# Mutating a nanobody against an alphaproteobacterial acylphosphatase

Target acylphosphatase: MTHTLHLVIHGRVQGVGYRAWCADEAVSRGLSGFVRNRREGTVEAVISGPSEAVAAMLEACRSGPAHAHVERIEEALAEAPPAGTGFRVAATV

Starting nanobody: QVQLVESGGGLVQAGGSLRLSCAASGFTVSSKTMAWYRQAPGKEREWVAAIIRYNGALKYADSVKGRFTISRDNAKNTVYLQMNSLKPEDTAVYYCYVLSEDNYWGQGTQVTVSA

Folding the sequences together gives this model.
Amino acid sequence: MTHTLHLVIHGRVQGVGYRAWCADEAVSRGLSGFVRNRREGTVEAVISGPSEAVAAMLEACRSGPAHAHVERIEEALAEAPPAGTGFRVAATV
Amino acid sequence: QVQLVESGGGLVQAGGSLRLSCAASGFTVSSKTMAWYRQAPGKEREWVAAIIRYNGALKYADSVKGRFTISRDNAKNTVYLQMNSLKPEDTAVYYCYVLSEDNYWGQGTQVTVSA
């Protein structure tokens, strides 16, 4: 069954390679979606795929890459899956 | 310019084997995370396997684990998908994918597995 989560990731998460790490992890788990920086300092991600892979990806996001320090993650179910099948690093908003 | 060209597809009986190749140009295969996807008639494109750029880790969908092996040959700048113990449900167009700032897909290679 496909799960789609919308994540807002707080902490020292910009400028530490978080987006590149996130994209690699998502593709390694067969997930669709995107990751981007937000101007307020957070990282936003939409991850979509099998529920087990989405759950594992969320847990991985709590750690992130070596130089990140994740303080908390806001998570919500998204109503619609992302368009397309790949995973992208999207423009900062 | 990034280009991915798949080859090695064909018709094979159930239980058989095929090796798919994805010849890359415009980048070095060891510098990027790469994956294989497939699309059966009337279905959405589904992820099959990936090789991760930073540690070379190999990942597989549950449906192909133990039967398919992704690999790369850096000297030939090529990624492979070795498919063993093929089943009719493996019938699909197989696409090579490279994770980058832009979306790059090959044009696909048809694999058909007959009963």

The site comprised a target helix bearing D24, E25, V27, S28 and R29, the adjoining G30, and a loop and strand running from T85 to V89. Initially, the binder's T33, W47, L99 and CDR2 loop met the helix, while its Y97 hydrogen-bonded to the backbone of target F87. Numbering is sequential along each chain, not by an antibody scheme.

All structures and changes in binding were computed, not measured.

## 1. Y54→G and N103→H

For binding to the target, Y54→G with N103→H was predicted to be roughly neutral. In CDR2, glycine gave up the tyrosine's packing against target D24. In CDR3, where asparagine had only grazed target R88, histidine lay against G86, F87 and R88 and hydrogen-bonded to the T85 backbone. Loss and gain may have cancelled, and neither mutation was kept.

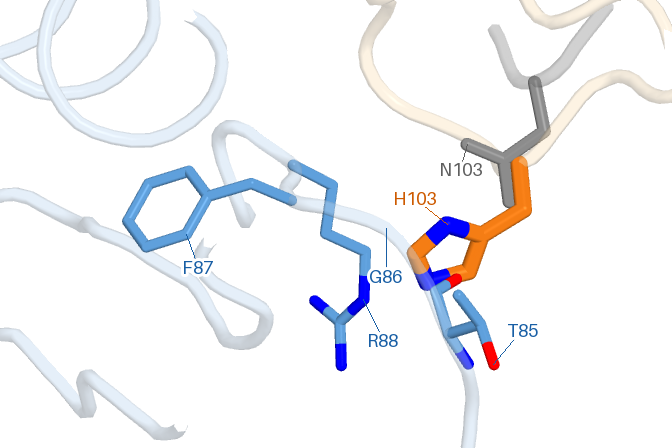
N103→H near target T85 to R88, with the old side chain gray, the new one orange and target residues blue. Throughout, dashed lines are the polar contacts of just the one model drawn; the text counts only contacts that most of the models share.

## 2. K32→R and I52→Q

With K32→R and I52→Q, predicted binding moved upward. Isoleucine had rested against target S28, whereas glutamine hydrogen-bonded to both E25 and S28. Binder position 32, in CDR1, made no lasting contact either way. An amide plausibly suited this polar helix face, although the mutations were not separated. Both were carried forward.

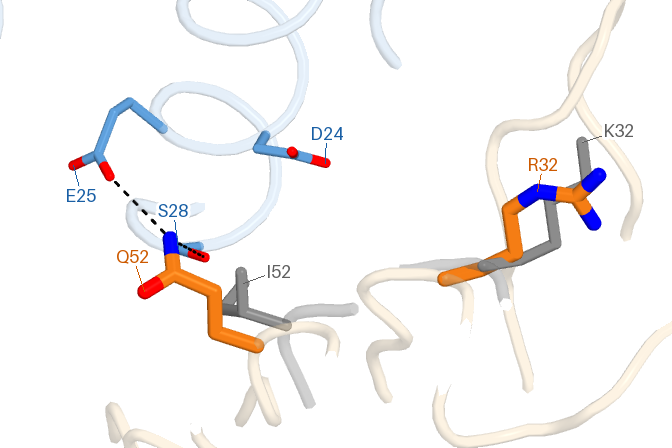
I52→Q and K32→R, with target D24, E25 and S28.

## 3. A50→Q

The predicted affinity of the A50→Q variant came out far behind that of the best design so far. This CDR2 alanine had sat against target S28, and with glutamine the complex could not be modelled reliably. There may have been no room for a longer side chain, and alanine stayed.

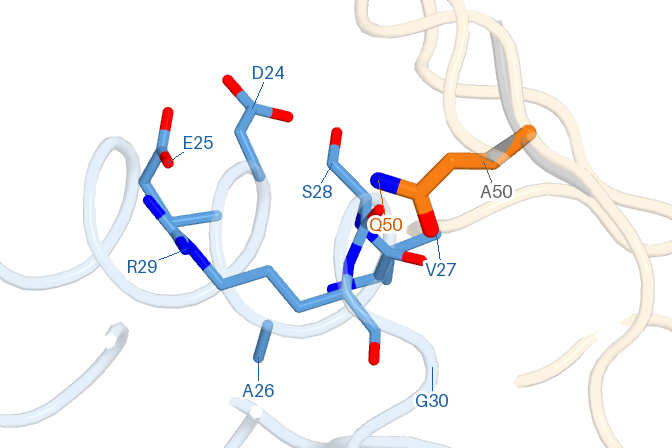
A50→Q laid onto the earlier design's pose, with target D24 to G30.

## 4. S100→R

When modelled, S100→R appeared to enhance binding. Neither residue at this CDR3 position held a steady contact with the target. Elsewhere, binder T33 gained packing against target S28, and binder Q52 switched a hydrogen bond from target S28 to D24. These shifts did not clearly explain the gain. The mutation was kept.

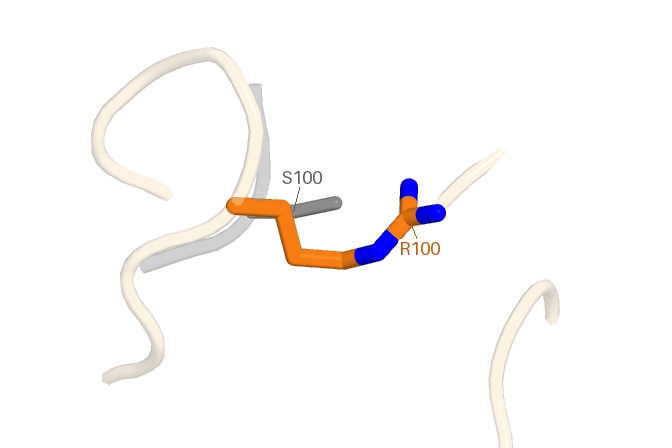
S100→R, with no target residue near enough to be drawn.

## 5. E101→R and N103→H

Carrying E101→R and N103→H, the binder formed a weaker predicted interaction than the best design so far. In CDR3, arginine just brushed target V89, where glutamate had made no lasting contact. Histidine preserved the asparagine's hydrogen bond to the target F87 backbone and added packing from G86 to R88. The contacts left the loss unexplained, and both mutations were dropped.

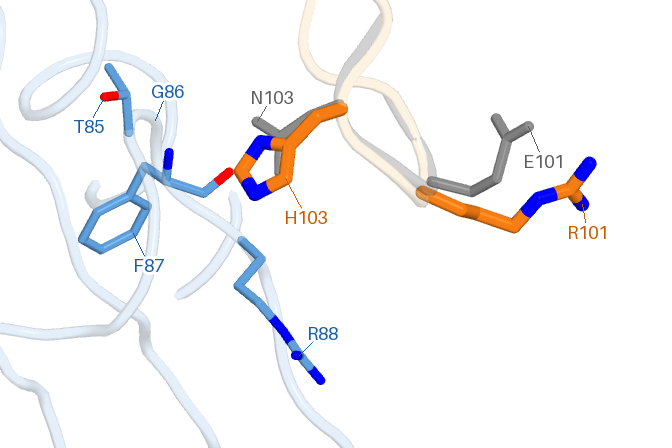
N103→H and E101→R, with target T85 to R88.

## 6. Q52→N and N103→F

The binding prediction for Q52→N with N103→F was a large loss. The shorter amide at binder position 52 hydrogen-bonded to target S28 instead of D24 and E25. Phenylalanine, whose side chain has no polar group, lost the bond to the target F87 backbone and only skimmed T85 and F87. Either change could have been responsible, and neither was kept.

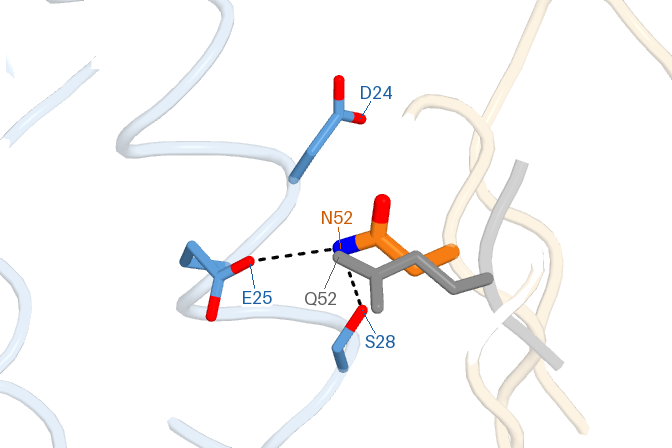
Q52→N, with target D24, E25 and S28.

## 7. A57→L and L99→T

For binding, A57→L with L99→T was predicted to be beneficial. In CDR3, threonine exchanged leucine's packing against target V27 and F87 for a hydrogen bond to the F87 backbone, and binder N103 gained one to the target T85 backbone. Binder position 57, in CDR2, remained without steady contact. A small polar residue may have fitted the strand's exposed backbone better, though its effect was not isolated. Both mutations were carried forward.

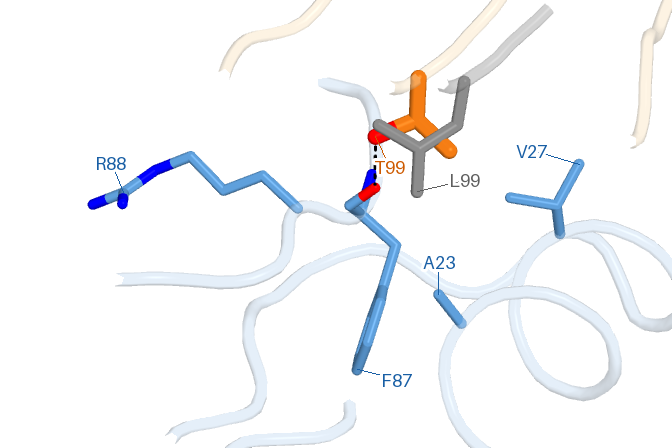
L99→T, with target A23, V27, F87 and R88.

## 8. R100→Q

With R100→Q, predicted binding showed no clear movement. Arginine had by now come into light contact with target R88 and V89, which glutamine did not maintain. That contact seemed to contribute little, and a positive charge here appeared unnecessary. Arginine stayed.

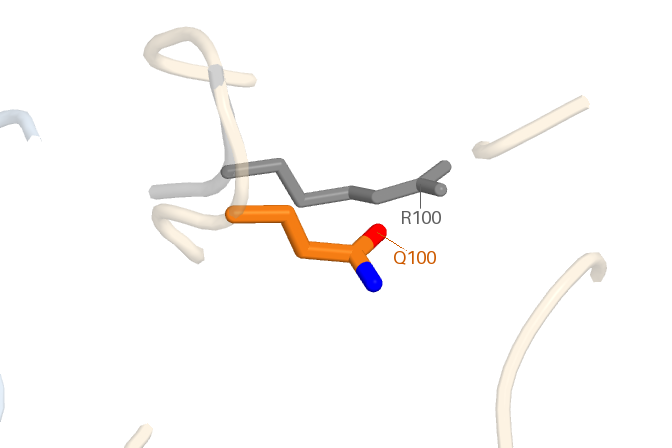
R100→Q, with no target residue near enough to be drawn.

## 9. T99→H

Set against the best design so far, the T99→H variant came out far behind in predicted affinity. Histidine retained the hydrogen bond to the target F87 backbone and added packing against F87, R88 and V89, so the contacts alone did not explain the result. The ring may have been too bulky or costly to bury. Threonine was retained.

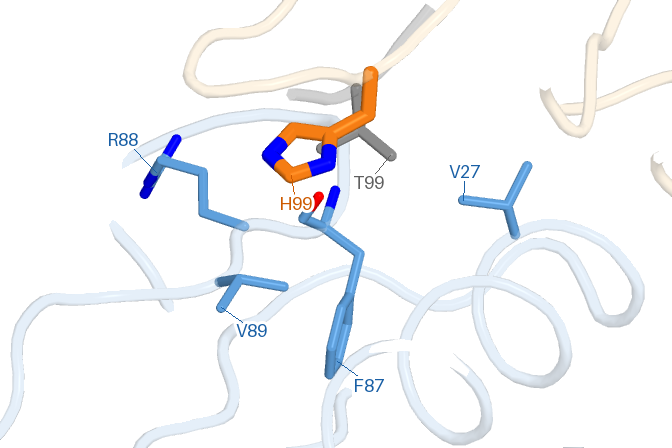
T99→H, with target V27, F87, R88 and V89.

## 10. R53→H

In the model, R53→H appeared to impair binding. This CDR2 arginine had formed a salt bridge with target D24. Histidine, shorter and mostly uncharged, still lay against D24 but offered only a hydrogen bond. Binder R32 picked up a salt bridge to target D24, apparently without making up the difference. The mutation was dropped.

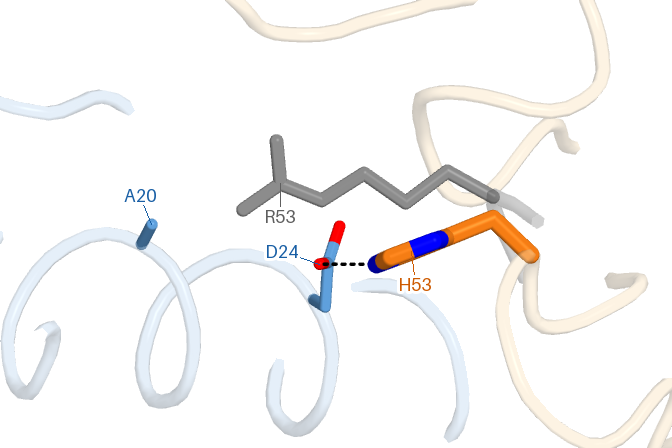
R53→H, with target A20 and D24.

## 11. A50→L and Y97→G

Carrying A50→L and Y97→G, the binder was predicted to interact far more weakly than the best design so far, and it could not be placed with confidence. Both original residues had touched target V27, and the CDR3 tyrosine had also contacted G86 and hydrogen-bonded to the F87 backbone. Crowding by leucine, loss of the tyrosine, or both may have been the cause. Neither mutation was kept.

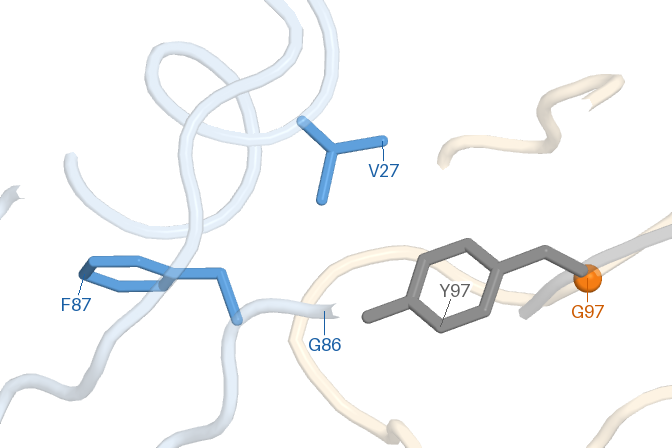
Y97→G laid onto the earlier design's pose, with target V27, G86 and F87.

## 12. K59→T

The binding prediction for K59→T was a gain. Threonine kept this CDR2 position's packing against target S28 and added a hydrogen bond to that residue's backbone. It also removed a positive charge that had approached target R29 in some earlier models. Elsewhere, binder R100 gained a backbone-to-backbone hydrogen bond with target V89. Any of these may have helped, and the mutation was carried forward.

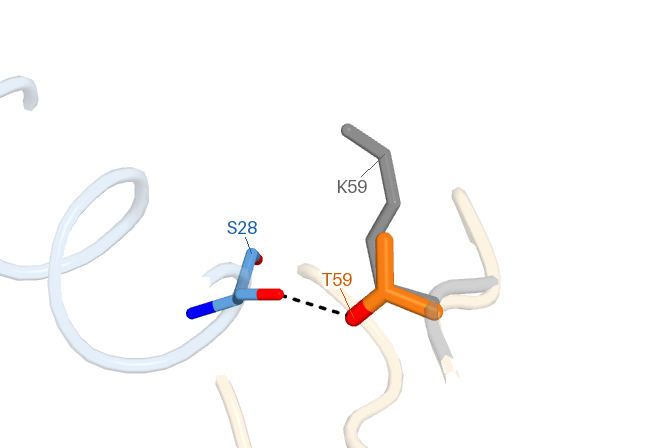
K59→T, with target S28.

## 13. N103→T

For binding, N103→T was predicted to be detrimental. Asparagine had hydrogen-bonded to the backbone at target T85 and F87 while lying against G86, whereas threonine made only glancing contact with F87 and R88. The shorter, branched side chain probably could not span the two backbone groups. Asparagine stayed.

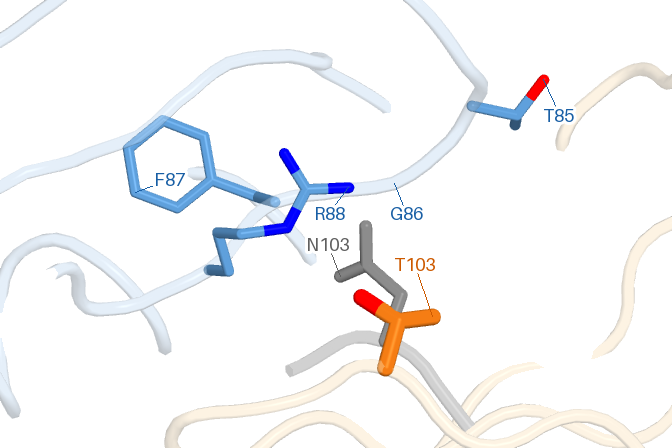
N103→T, with target T85 to R88.

## 14. T59→L and D102→S

With T59→L and D102→S, predicted binding moved sharply downward. Leucine still touched target S28 but lost the hydrogen bond to its backbone. In CDR3, serine gave up aspartate's faint contact with target R88, and binder N103 lost its bond to target F87. The missing bonds, or the loss of a negative charge near that arginine, may have mattered. Both mutations were dropped.

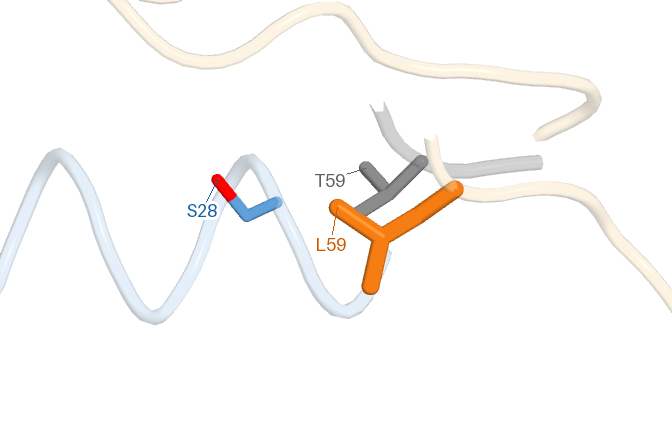
T59→L, with target S28.

## 15. R32→Y and Q52→I

The predicted affinity of the variant with R32→Y and Q52→I came out far behind that of the best design so far. Isoleucine merely rested on target S28, forfeiting glutamine's hydrogen bonds to E25 and S28 and its packing against D24. Binder position 32 again had no steady contact. This echoed design 2, but the same two positions had changed together both times. Neither mutation was kept.

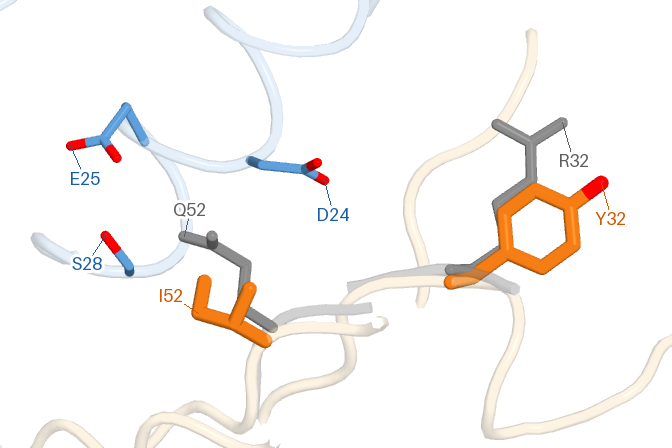
Q52→I and R32→Y, with target D24, E25 and S28.

## 16. T59→K and T99→L

When modelled together, T59→K and T99→L appeared to impair binding. Restoring these starting residues removed hydrogen bonds to the target backbone at S28 and F87. Lysine sat near the like-charged target R29, and leucine returned to packing against V27 and F87. That packing evidently did not offset the polar changes, and both threonines stayed.

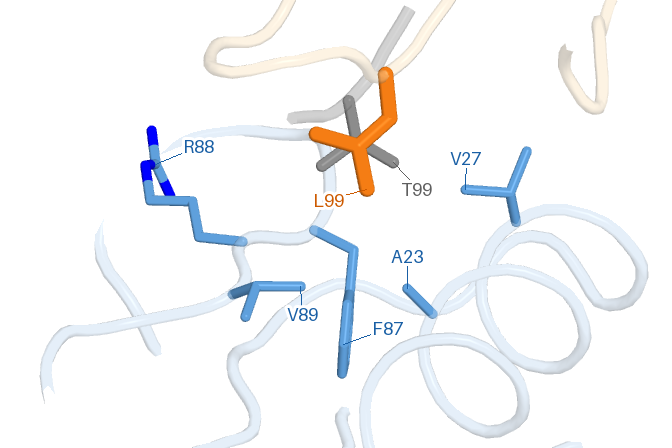
T99→L, with target A23, V27 and F87 to V89.

## The final design and what the predictions favored

Design 12 was the best overall: QVQLVESGGGLVQAGGSLRLSCAASGFTVSSRTMAWYRQAPGKEREWVAAIQRYNGLLTYADSVKGRFTISRDNAKNTVYLQMNSLKPEDTAVYYCYVTREDNYWGQGTQVTVSA

It carried K32→R, I52→Q, A57→L, K59→T, L99→T and S100→R. Its interface was modelled with confidence, and its predicted binding was far better than that of the starting nanobody.

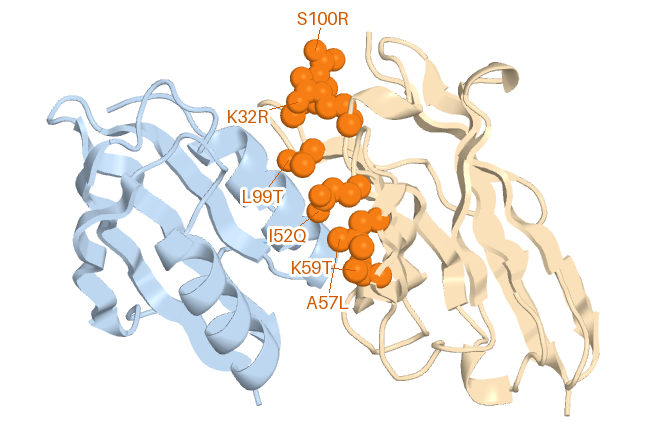
The whole final complex, with the target pale blue, the binder pale orange and side chains that differ from the start as orange spheres.

Along the target helix, the predictions favored polar binder side chains of suitable reach: arginine at 53 to pair with target D24, threonine at 59 for the S28 backbone, and probably glutamine at 52 for E25 and S28. Binder T33 and W47 also held the helix but were never varied.

Along the target loop and strand, they favored hydrogen bonds to the backbone, supplied by binder Y97, T99 and N103 and by the main chain at position 100, where glutamine served about as well as arginine.

The predictions argued against enlarging binder A50, placing histidine at 53 or 99, putting a positive charge near target R29, and trading hydrogen bonds for hydrophobic bulk.